# Antibody swaps against a Clostridium ASCH domain-containing protein

The target is an ASCH domain-containing protein from Clostridium.

Target sequence: MEHYMTLFEKPFNLIKSREKIIEVRLNDKKRQLIRIGDLITFYKFPEKEEILTVKVLDKYVFEDFEQLYSNFDFSLFGCEEYTMKRMIDETYAIYTSEQEKVYGALGIKICLI

Starting Fv, with the heavy chain (HC) and light chain (LC) each numbered sequentially: VH: QVQLKESGPGLVAPSQSLSITCTVSGFSLSSSFVHWVRQPPGKGLEWLGIIPPNGVADYDSALMSRLSISKDNSKSQVFLKMNSLQSTDTAMYYCASEGRSLGIIFAYWGQGTLVTVSA VL: DVLMTQTPLSLPVSLGDQASISCRSSQILQYYFSEPYVEWYLQKPGQSPKLLIYKVSNRHSGVPDRFSGSGSGTDFTLKISGVEAEDLGVYYCFQASLDDYTFGGGTQLEIK

Modelled complex:
Amino acid sequence: MEHYMTLFEKPFNLIKSREKIIEVRLNDKKRQLIRIGDLITFYKFPEKEEILTVKVLDKYVFEDFEQLYSNFDFSLFGCEEYTMKRMIDETYAIYTSEQEKVYGALGIKICLI
Amino acid sequence: QVQLKESGPGLVAPSQSLSITCTVSGFSLSSSFVHWVRQPPGKGLEWLGIIPPNGVADYDSALMSRLSISKDNSKSQVFLKMNSLQSTDTAMYYCASEGRSLGIIFAYWGQGTLVTVSA
Amino acid sequence: DVLMTQTPLSLPVSLGDQASISCRSSQILQYYFSEPYVEWYLQKPGQSPKLLIYKVSNRHSGVPDRFSGSGSGTDFTLKISGVEAEDLGVYYCFQASLDDYTFGGGTQLEIK
Repeated sequence: MEHYMTLFEKPFNLIKSREKIIEVRLNDKKRQLIRIGDLITFYKFPEKEEILTVKVLDKYVFEDFEQLYSNFDFSLFGCEEYTMKRMIDETYAIYTSEQEKVYGALGIKICLI
Repeated sequence: QVQLKESGPGLVAPSQSLSITCTVSGFSLSSSFVHWVRQPPGKGLEWLGIIPPNGVADYDSALMSRLSISKDNSKSQVFLKMNSLQSTDTAMYYCASEGRSLGIIFAYWGQGTLVTVSA
Repeated sequence: DVLMTQTPLSLPVSLGDQASISCRSSQILQYYFSEPYVEWYLQKPGQSPKLLIYKVSNRHSGVPDRFSGSGSGTDFTLKISGVEAEDLGVYYCFQASLDDYTFGGGTQLEIK
């Protein structure tokens, strides 16, 4: 199965350079359809002129983003020198705590192809 | 000159399926993003879904179990299918394309096609 | 999903008045280093929507300079200075944020 998703420039470039191995999203209805072995095509937001295609190697579901980030070395997110506070602050610039409570957090382990 | 035109069935019975075709000209579907938007009579605009250049569509989360968007690049056509129709699916249905150089999401719109779901 | 709450729902004006339409998002729309993809559309009766403003404040080609957009964070505004009869219709705000696309509920601009 194939999925369409977008990425902001920084995480896009980090996946392109293979520095980011785990992509982080809400575990919303659409993300729950992603299965191990699926393909994701990422378009670089906002121009969507560059793409990356990845294979899903694993999925990790947690109640919230703090639990997700606590279970992995931050280098896997491309955030090697981040503190937990910075990880959470940047996550909440994209998602709300209410969305987090409703859906939980999803880590998607990927391999660039 | 970019143009989009929707063609649909007009009247459809409840519980049946809707199929609408968007025929485009003036740009290539193989490099373009096309959206579907609907508007129930007297109500607001409602985004339905997008089909990107690679053909892997995405949908509104509340409707995604009933929607399918596909395309045929060689025929310059985008297709919307919706299953299990109800009277609340009565709406004007639009296709629209992105304005890529300026980052405009709905740069070009079709005229729309009215679909009425009635017993 | 990102919600866009548009107010007022109906805005009666006299010709020549200033009109102001507000749109509030359920979350902050400012990502990284670019303006958010907040757009404003006008839909006249029997017509498809037409773009007025993109990326918060940029007027689309051919849009009169009496239209202006502004805002940041969760609060975005469309202003019309000196409303003309051709400006009557329904205004929609819209946002695109990653994989999430949302219209506001609409504001009908009408004559008192």

Nothing here has been measured: every structure and every outcome is a computed prediction.

## 1. HC G99N

HC G99, in CDR-H3, has no lasting contact with the target. With asparagine there, predicted affinity is higher, and this mutant becomes the baseline for the next comparison.

The asparagine makes no steady contact either, but neighboring HC R100 gains a hydrogen bond to the backbone of target K48. The effect is probably indirect: replacing a flexible glycine may favor a loop shape that suits the target.

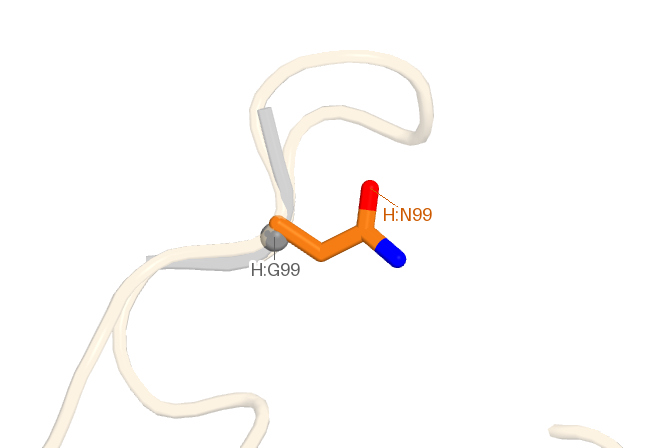
Close-up of HC G99N, with the old residue in gray and the new in orange; target residues, blue in these close-ups, are too distant to appear here. In every panel, a dashed line is a polar contact in that particular model; some don't hold up in repeat predictions, and the text doesn't count them.

## 2. LC Y32F

LC Y32, in CDR-L1, only grazes target E90 and A93. Removing its hydroxyl leaves predicted affinity essentially unchanged, so the baseline keeps tyrosine.

The phenylalanine just brushes target F8. Neither ring is closely engaged, which suggests the hydroxyl has little to contribute.

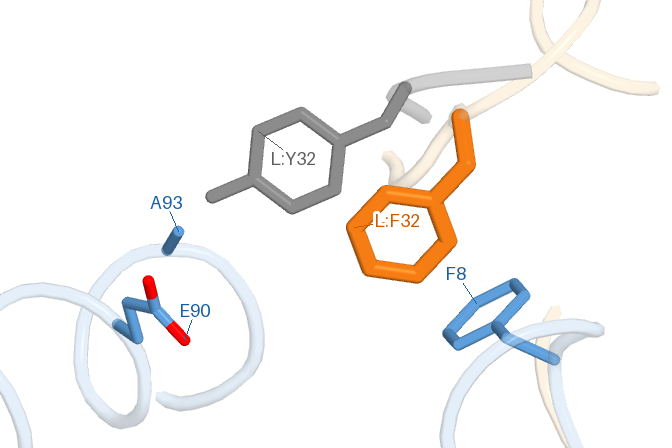
LC Y32F with target F8, E90 and A93.

## 3. HC I50T + HC E98I + LC I28V

HC I50, in CDR-H2, rests against target Y4, and HC E98, in CDR-H3, forms a salt bridge with target K48. LC I28, in CDR-L1, lightly touches target Y92, A93 and I94. The mutant is predicted to bind more weakly and is dropped.

Neither new HC residue holds a target contact, and LC V28 only skims target A93. New packing of HC R100 on target E49 and LC L98 on target T6 does not compensate. Losing the charge pair and losing the hydrophobic contact with target Y4 are both plausible costs, but this mutant cannot separate them.

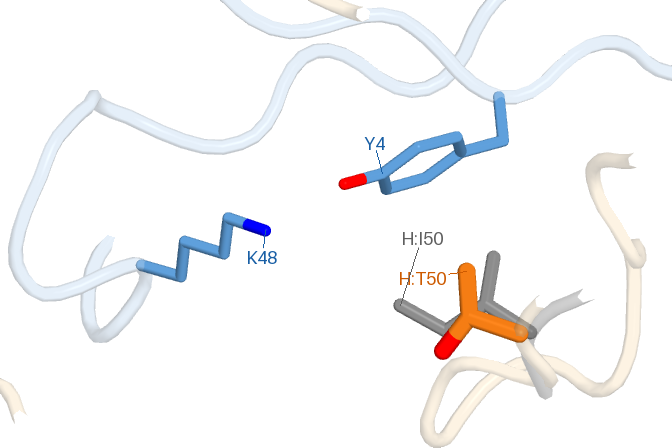
HC I50T with target Y4 and K48.

## 4. HC Y59Q + HC E98I + LC D99F

HC Y59, in CDR-H2, hydrogen-bonds through its backbone to target K30, while HC E98 pairs with target K48. LC D99, in CDR-L3, lies against target M5, hydrogen-bonds to the backbone and side chain of target T6, and forms salt bridges with target R25 and R31. Predicted affinity is far lower, and the baseline stands.

No reliable bound arrangement emerges, so the new contacts are unknown. A likely problem is that hydrophobic side chains replace carboxylates facing positive target residues, although no single swap can be blamed.

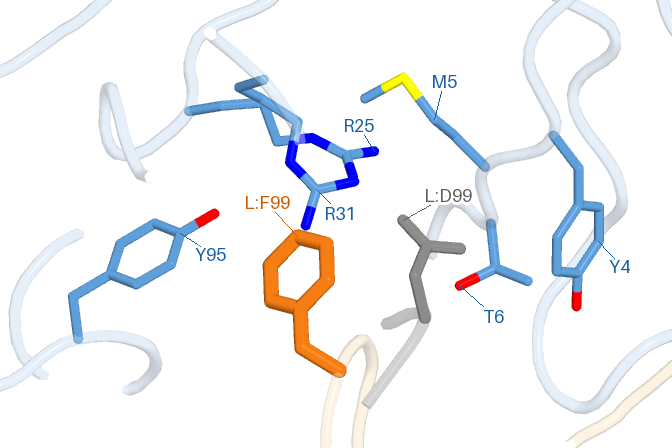
LC D99F with target Y4, M5, T6, R25, R31 and Y95.

## 5. HC E98Q

Here HC E98, the salt-bridge partner of target K48, changes alone. The swap is predicted to destabilize the complex, so glutamate stays.

Glutamine makes only a glancing contact with target K48, while LC L98 picks up packing on target T6. Because glutamine is nearly the same size as glutamate but neutral, the result points to the charge itself. That also fits both mutants carrying HC E98I.

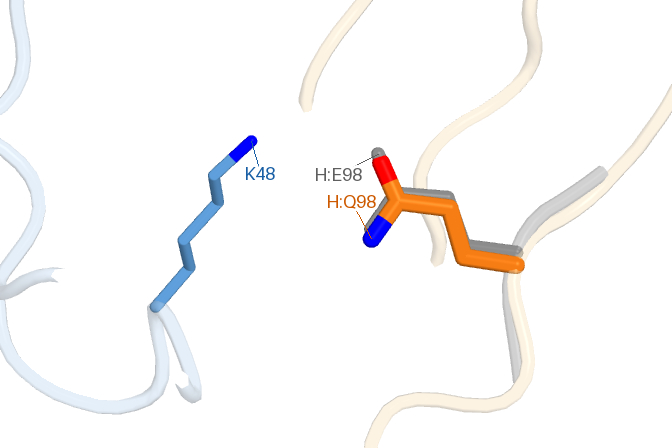
HC E98Q beside target K48.

## 6. LC Y31D

LC Y31, in CDR-L1, sits against target F8 and F45. Aspartate gives lower predicted affinity and is not kept.

It still reaches target F8 but loses F45. Elsewhere, LC Y101 loses a hydrogen bond to target Y4, and LC L98 gains contact with target T6. A short, charged side chain is costly to strip of water and probably covers this aromatic patch less well than a ring does.

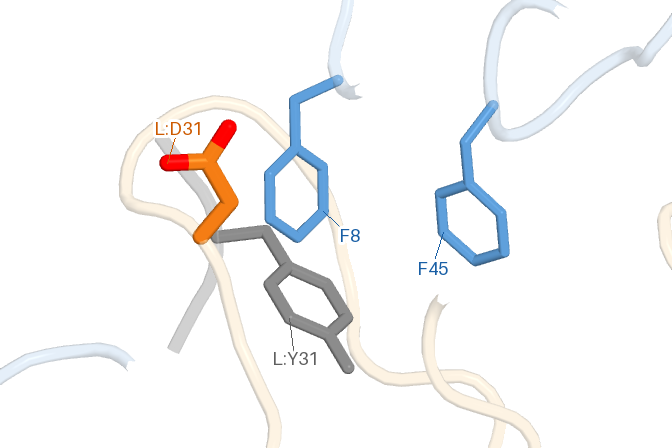
LC Y31D with target F8 and F45.

## 7. HC G103L + LC F33L + LC L98I

HC G103, in CDR-H3, has no stable target contact. LC F33, in CDR-L1, leans on target K10, and LC L98, in CDR-L3, on target L7 and F8. This combination is predicted to bind more tightly, and all three swaps enter the baseline.

HC L103 now reaches target P46 and E47, whereas LC L33 disengages. LC I98 contacts target F8 and F45 and hydrogen-bonds through its backbone to target T6. LC Y37 gains a hydrogen bond to the backbone of target P46, and LC D99 trades its hydrogen bonds with target T6 for one with target Y95. Added packing along the target's F45–E47 loop could explain the gain, but the credit cannot be divided from this mutant alone.

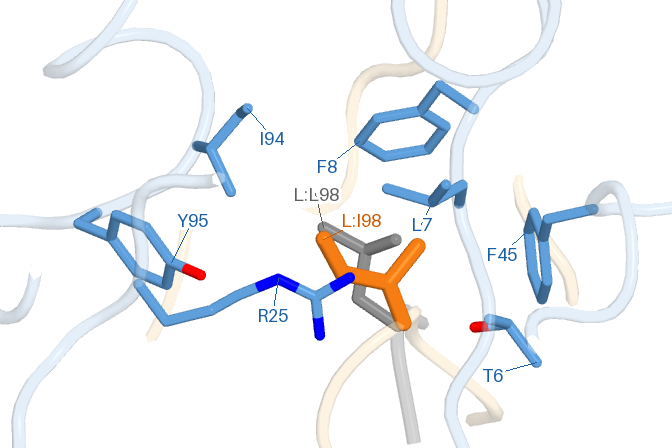
LC L98I among target T6, L7, F8, R25, F45, I94 and Y95.

## 8. HC F33Q + HC P53V + LC L33W

HC F33, in CDR-H1, packs against target Y43 and K48, and HC P53, in CDR-H2, also meets target Y43. LC L33 has no steady partner. The mutant is predicted to bind far more weakly and is discarded.

It cannot be placed on the target with confidence. Both HC swaps alter the nonpolar surface around target Y43, making them reasonable suspects, but the bulky LC tryptophan could also contribute.

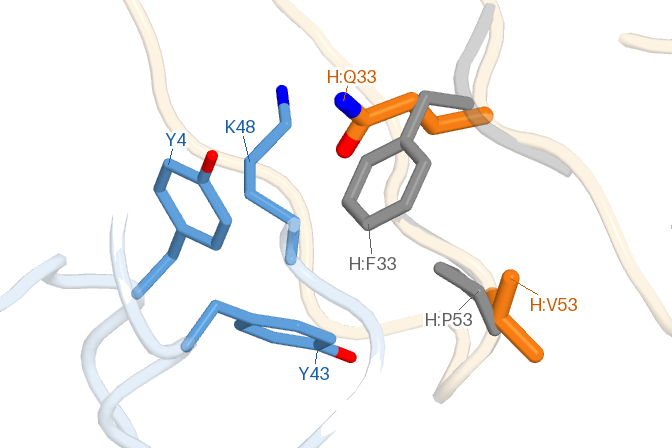
HC F33Q + HC P53V laid onto the earlier design's pose, with target Y4, Y43 and K48.

## 9. HC P52E + LC D100K

HC P52, in CDR-H2, nestles against target Y4 and Y43, and LC D100, in CDR-L3, forms a salt bridge with target K30. Together the swaps are predicted to destabilize the complex severely, and neither is retained.

There is no trustworthy pose to inspect. Chemistry suggests that glutamate brings unwanted bulk and charge to a snug aromatic site, and that lysine turns attraction to target K30 into repulsion. Either or both could be responsible.

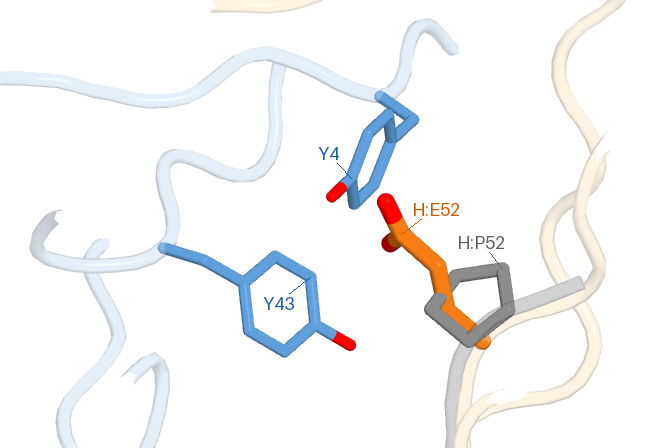
HC P52E overlaid on the earlier design's pose, with target Y4 and Y43.

## 10. HC R100Y

HC R100, in CDR-H3, hydrogen-bonds to the backbone of target K48 and lies along target K48 and E49. Predicted affinity is lower with tyrosine, leaving the baseline unchanged.

The ring keeps only the contact with target E49. A rigid aromatic may fit this charged loop less well than a flexible polar side chain, so the lost hydrogen bond need not be the whole explanation.

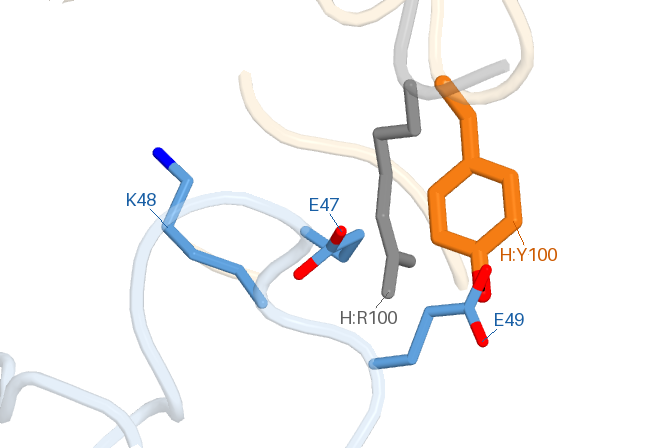
HC R100Y with target E47, K48 and E49.

## 11. HC P52A

This swap puts alanine where HC P52 touches target Y4 and Y43. It is predicted to stabilize the complex and joins the baseline.

Alanine keeps the same partners, and its neighbors gain contacts: HC F33 and HC V56 with target Y4, and HC N54 with target I51. The backbone of LC I98 loses its hydrogen bond to target T6. A small nonpolar residue may let the surrounding loops settle closer to the target's tyrosines, which is consistent with the poor showing of the mutant carrying glutamate here.

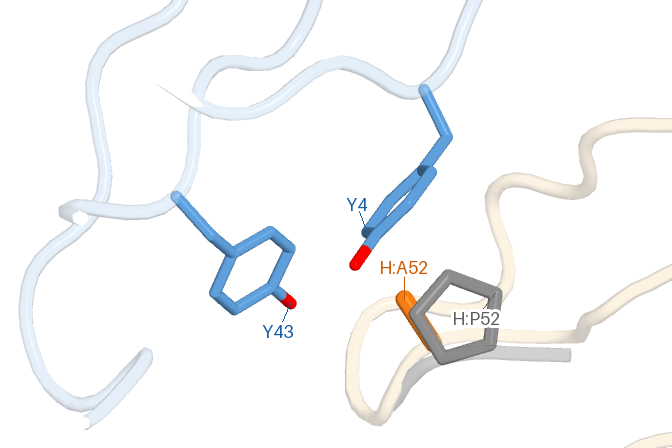
HC P52A against target Y4 and Y43.

## 12. LC I98Y

In the current baseline, LC I98 packs among target T6, L7, F8, R25 and F45, and its backbone hydrogen-bonds to target R25. The tyrosine mutant is predicted to bind more weakly, so isoleucine remains.

Tyrosine contacts just target F8 and I94. Among other shifts, HC N54 leaves target I51 and LC D1 moves away from target D28, while HC M64, LC Q27 and LC D99 gain contacts with target K30, I94 and M5, respectively. The ring is probably too large for the space isoleucine fills.

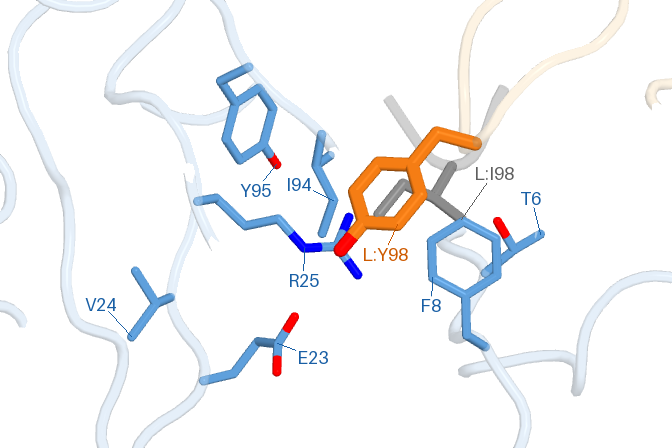
LC I98Y with target T6, F8, E23, V24, R25, I94 and Y95.

## 13. LC S97G

LC S97, in CDR-L3, makes only marginal contact with target T6 and F45. With glycine, predicted affinity is lower, and the swap is left behind.

Glycine has the same faint contacts, so these do not explain the result. Farther away, contacts such as HC N54 with target I51 and LC D1 with target D28 are lost, while HC M64 gains target K29 and K30. Extra flexibility beside LC I98 may unsettle the loop, though that is speculation.

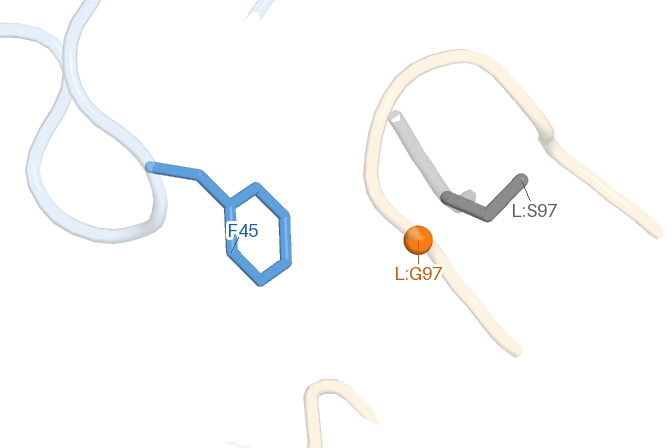
LC S97G near target F45.

## 14. LC I98L

This swap restores the starting leucine where LC I98 contacts target T6, L7, F8, R25 and F45. It is predicted to destabilize the complex, and the baseline keeps isoleucine.

Leucine preserves most of the packing but loses target R25, and its backbone hydrogen-bonds to target T6 instead. LC I28 loses its packing and backbone hydrogen bond with target I94, and LC D1 loses its backbone hydrogen bond to target D28. This reversal isolates one swap from mutant 7 and supports isoleucine, at least in the present background. Since the two residues are isomers, branching probably matters as well as size.

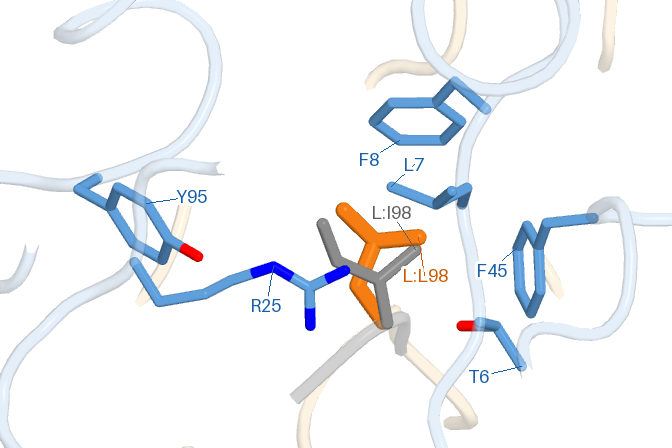
LC I98L with target T6, L7, F8, R25, F45 and Y95.

## 15. HC R100Q + LC V56A

HC R100 hydrogen-bonds to the backbone of target K48, while LC V56, in CDR-L2, has no persistent target contact. Predicted affinity is higher for the pair, and both swaps are carried forward.

Glutamine only brushes target E47 and K48, and alanine has no steady partner. LC Y101 gains a hydrogen bond to target K48, while LC Y37 loses its bond to the backbone of target P46. These contacts do not clearly explain the gain, and neither swap is tested alone. The arginine's hydrogen bond appears dispensable in this combination.

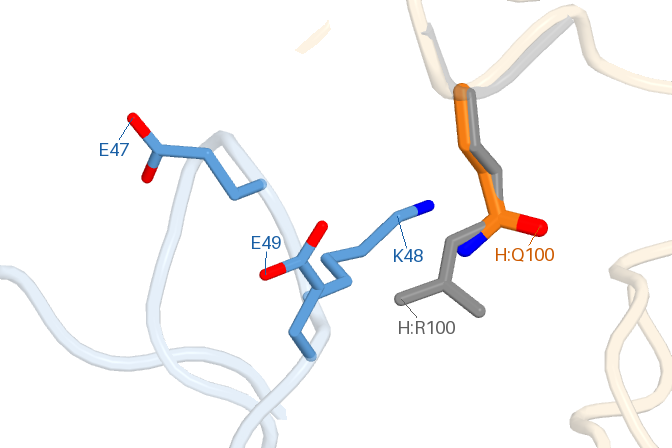
HC R100Q with target E47, K48 and E49.

## The final design and what the predictions favor

The best design overall is mutant 15: VH: QVQLKESGPGLVAPSQSLSITCTVSGFSLSSSFVHWVRQPPGKGLEWLGIIAPNGVADYDSALMSRLSISKDNSKSQVFLKMNSLQSTDTAMYYCASENQSLLIIFAYWGQGTLVTVSA VL: DVLMTQTPLSLPVSLGDQASISCRSSQILQYYLSEPYVEWYLQKPGQSPKLLIYKASNRHSGVPDRFSGSGSGTDFTLKISGVEAEDLGVYYCFQASIDDYTFGGGTQLEIK

It carries HC P52A + HC G99N + HC R100Q + HC G103L + LC F33L + LC V56A + LC L98I. It is predicted to bind far more tightly than the starting Fv, and its interface is modelled with confidence.

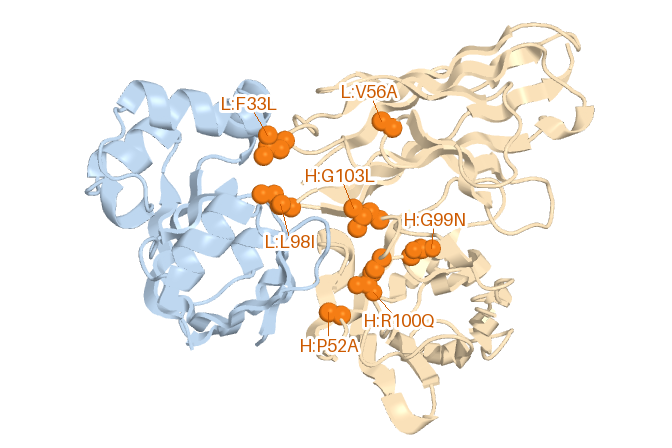
The whole final complex, with the target in pale blue, the binder in pale orange and the side chains that differ from the start as orange spheres.

The predictions favor acidic side chains opposite the target's basic ones: HC E98 at target K48, LC D99 at target R25 and R31, and HC D58 and LC D100 at target K30. The evidence is cleanest for HC E98, where even a neutral amide lowers predicted affinity. The LC aspartates change only alongside other swaps, and HC D58 is untested.

The target's aromatic patches appear to want closely fitted nonpolar partners. Around target Y4 and Y43, that means retaining HC F33, I50 and P53, with a small alanine at HC 52. Around target F8, the predictions favor tyrosine over aspartate at LC 31, and isoleucine over leucine or tyrosine at LC 98. HC L103 and LC Y37 cover target P46, while LC Q27 and I28 meet target I94, though their separate contributions are unknown.

Positions with little direct contact matter too. Asparagine at HC 99 and serine at LC 97 both fare better than glycine, and HC 100 seems to suit a flexible polar side chain. Overall, the predictions argue against neutralizing or reversing the interface acids, placing charge against the aromatic patches, crowding LC 98, and putting glycine at HC 99 or LC 97.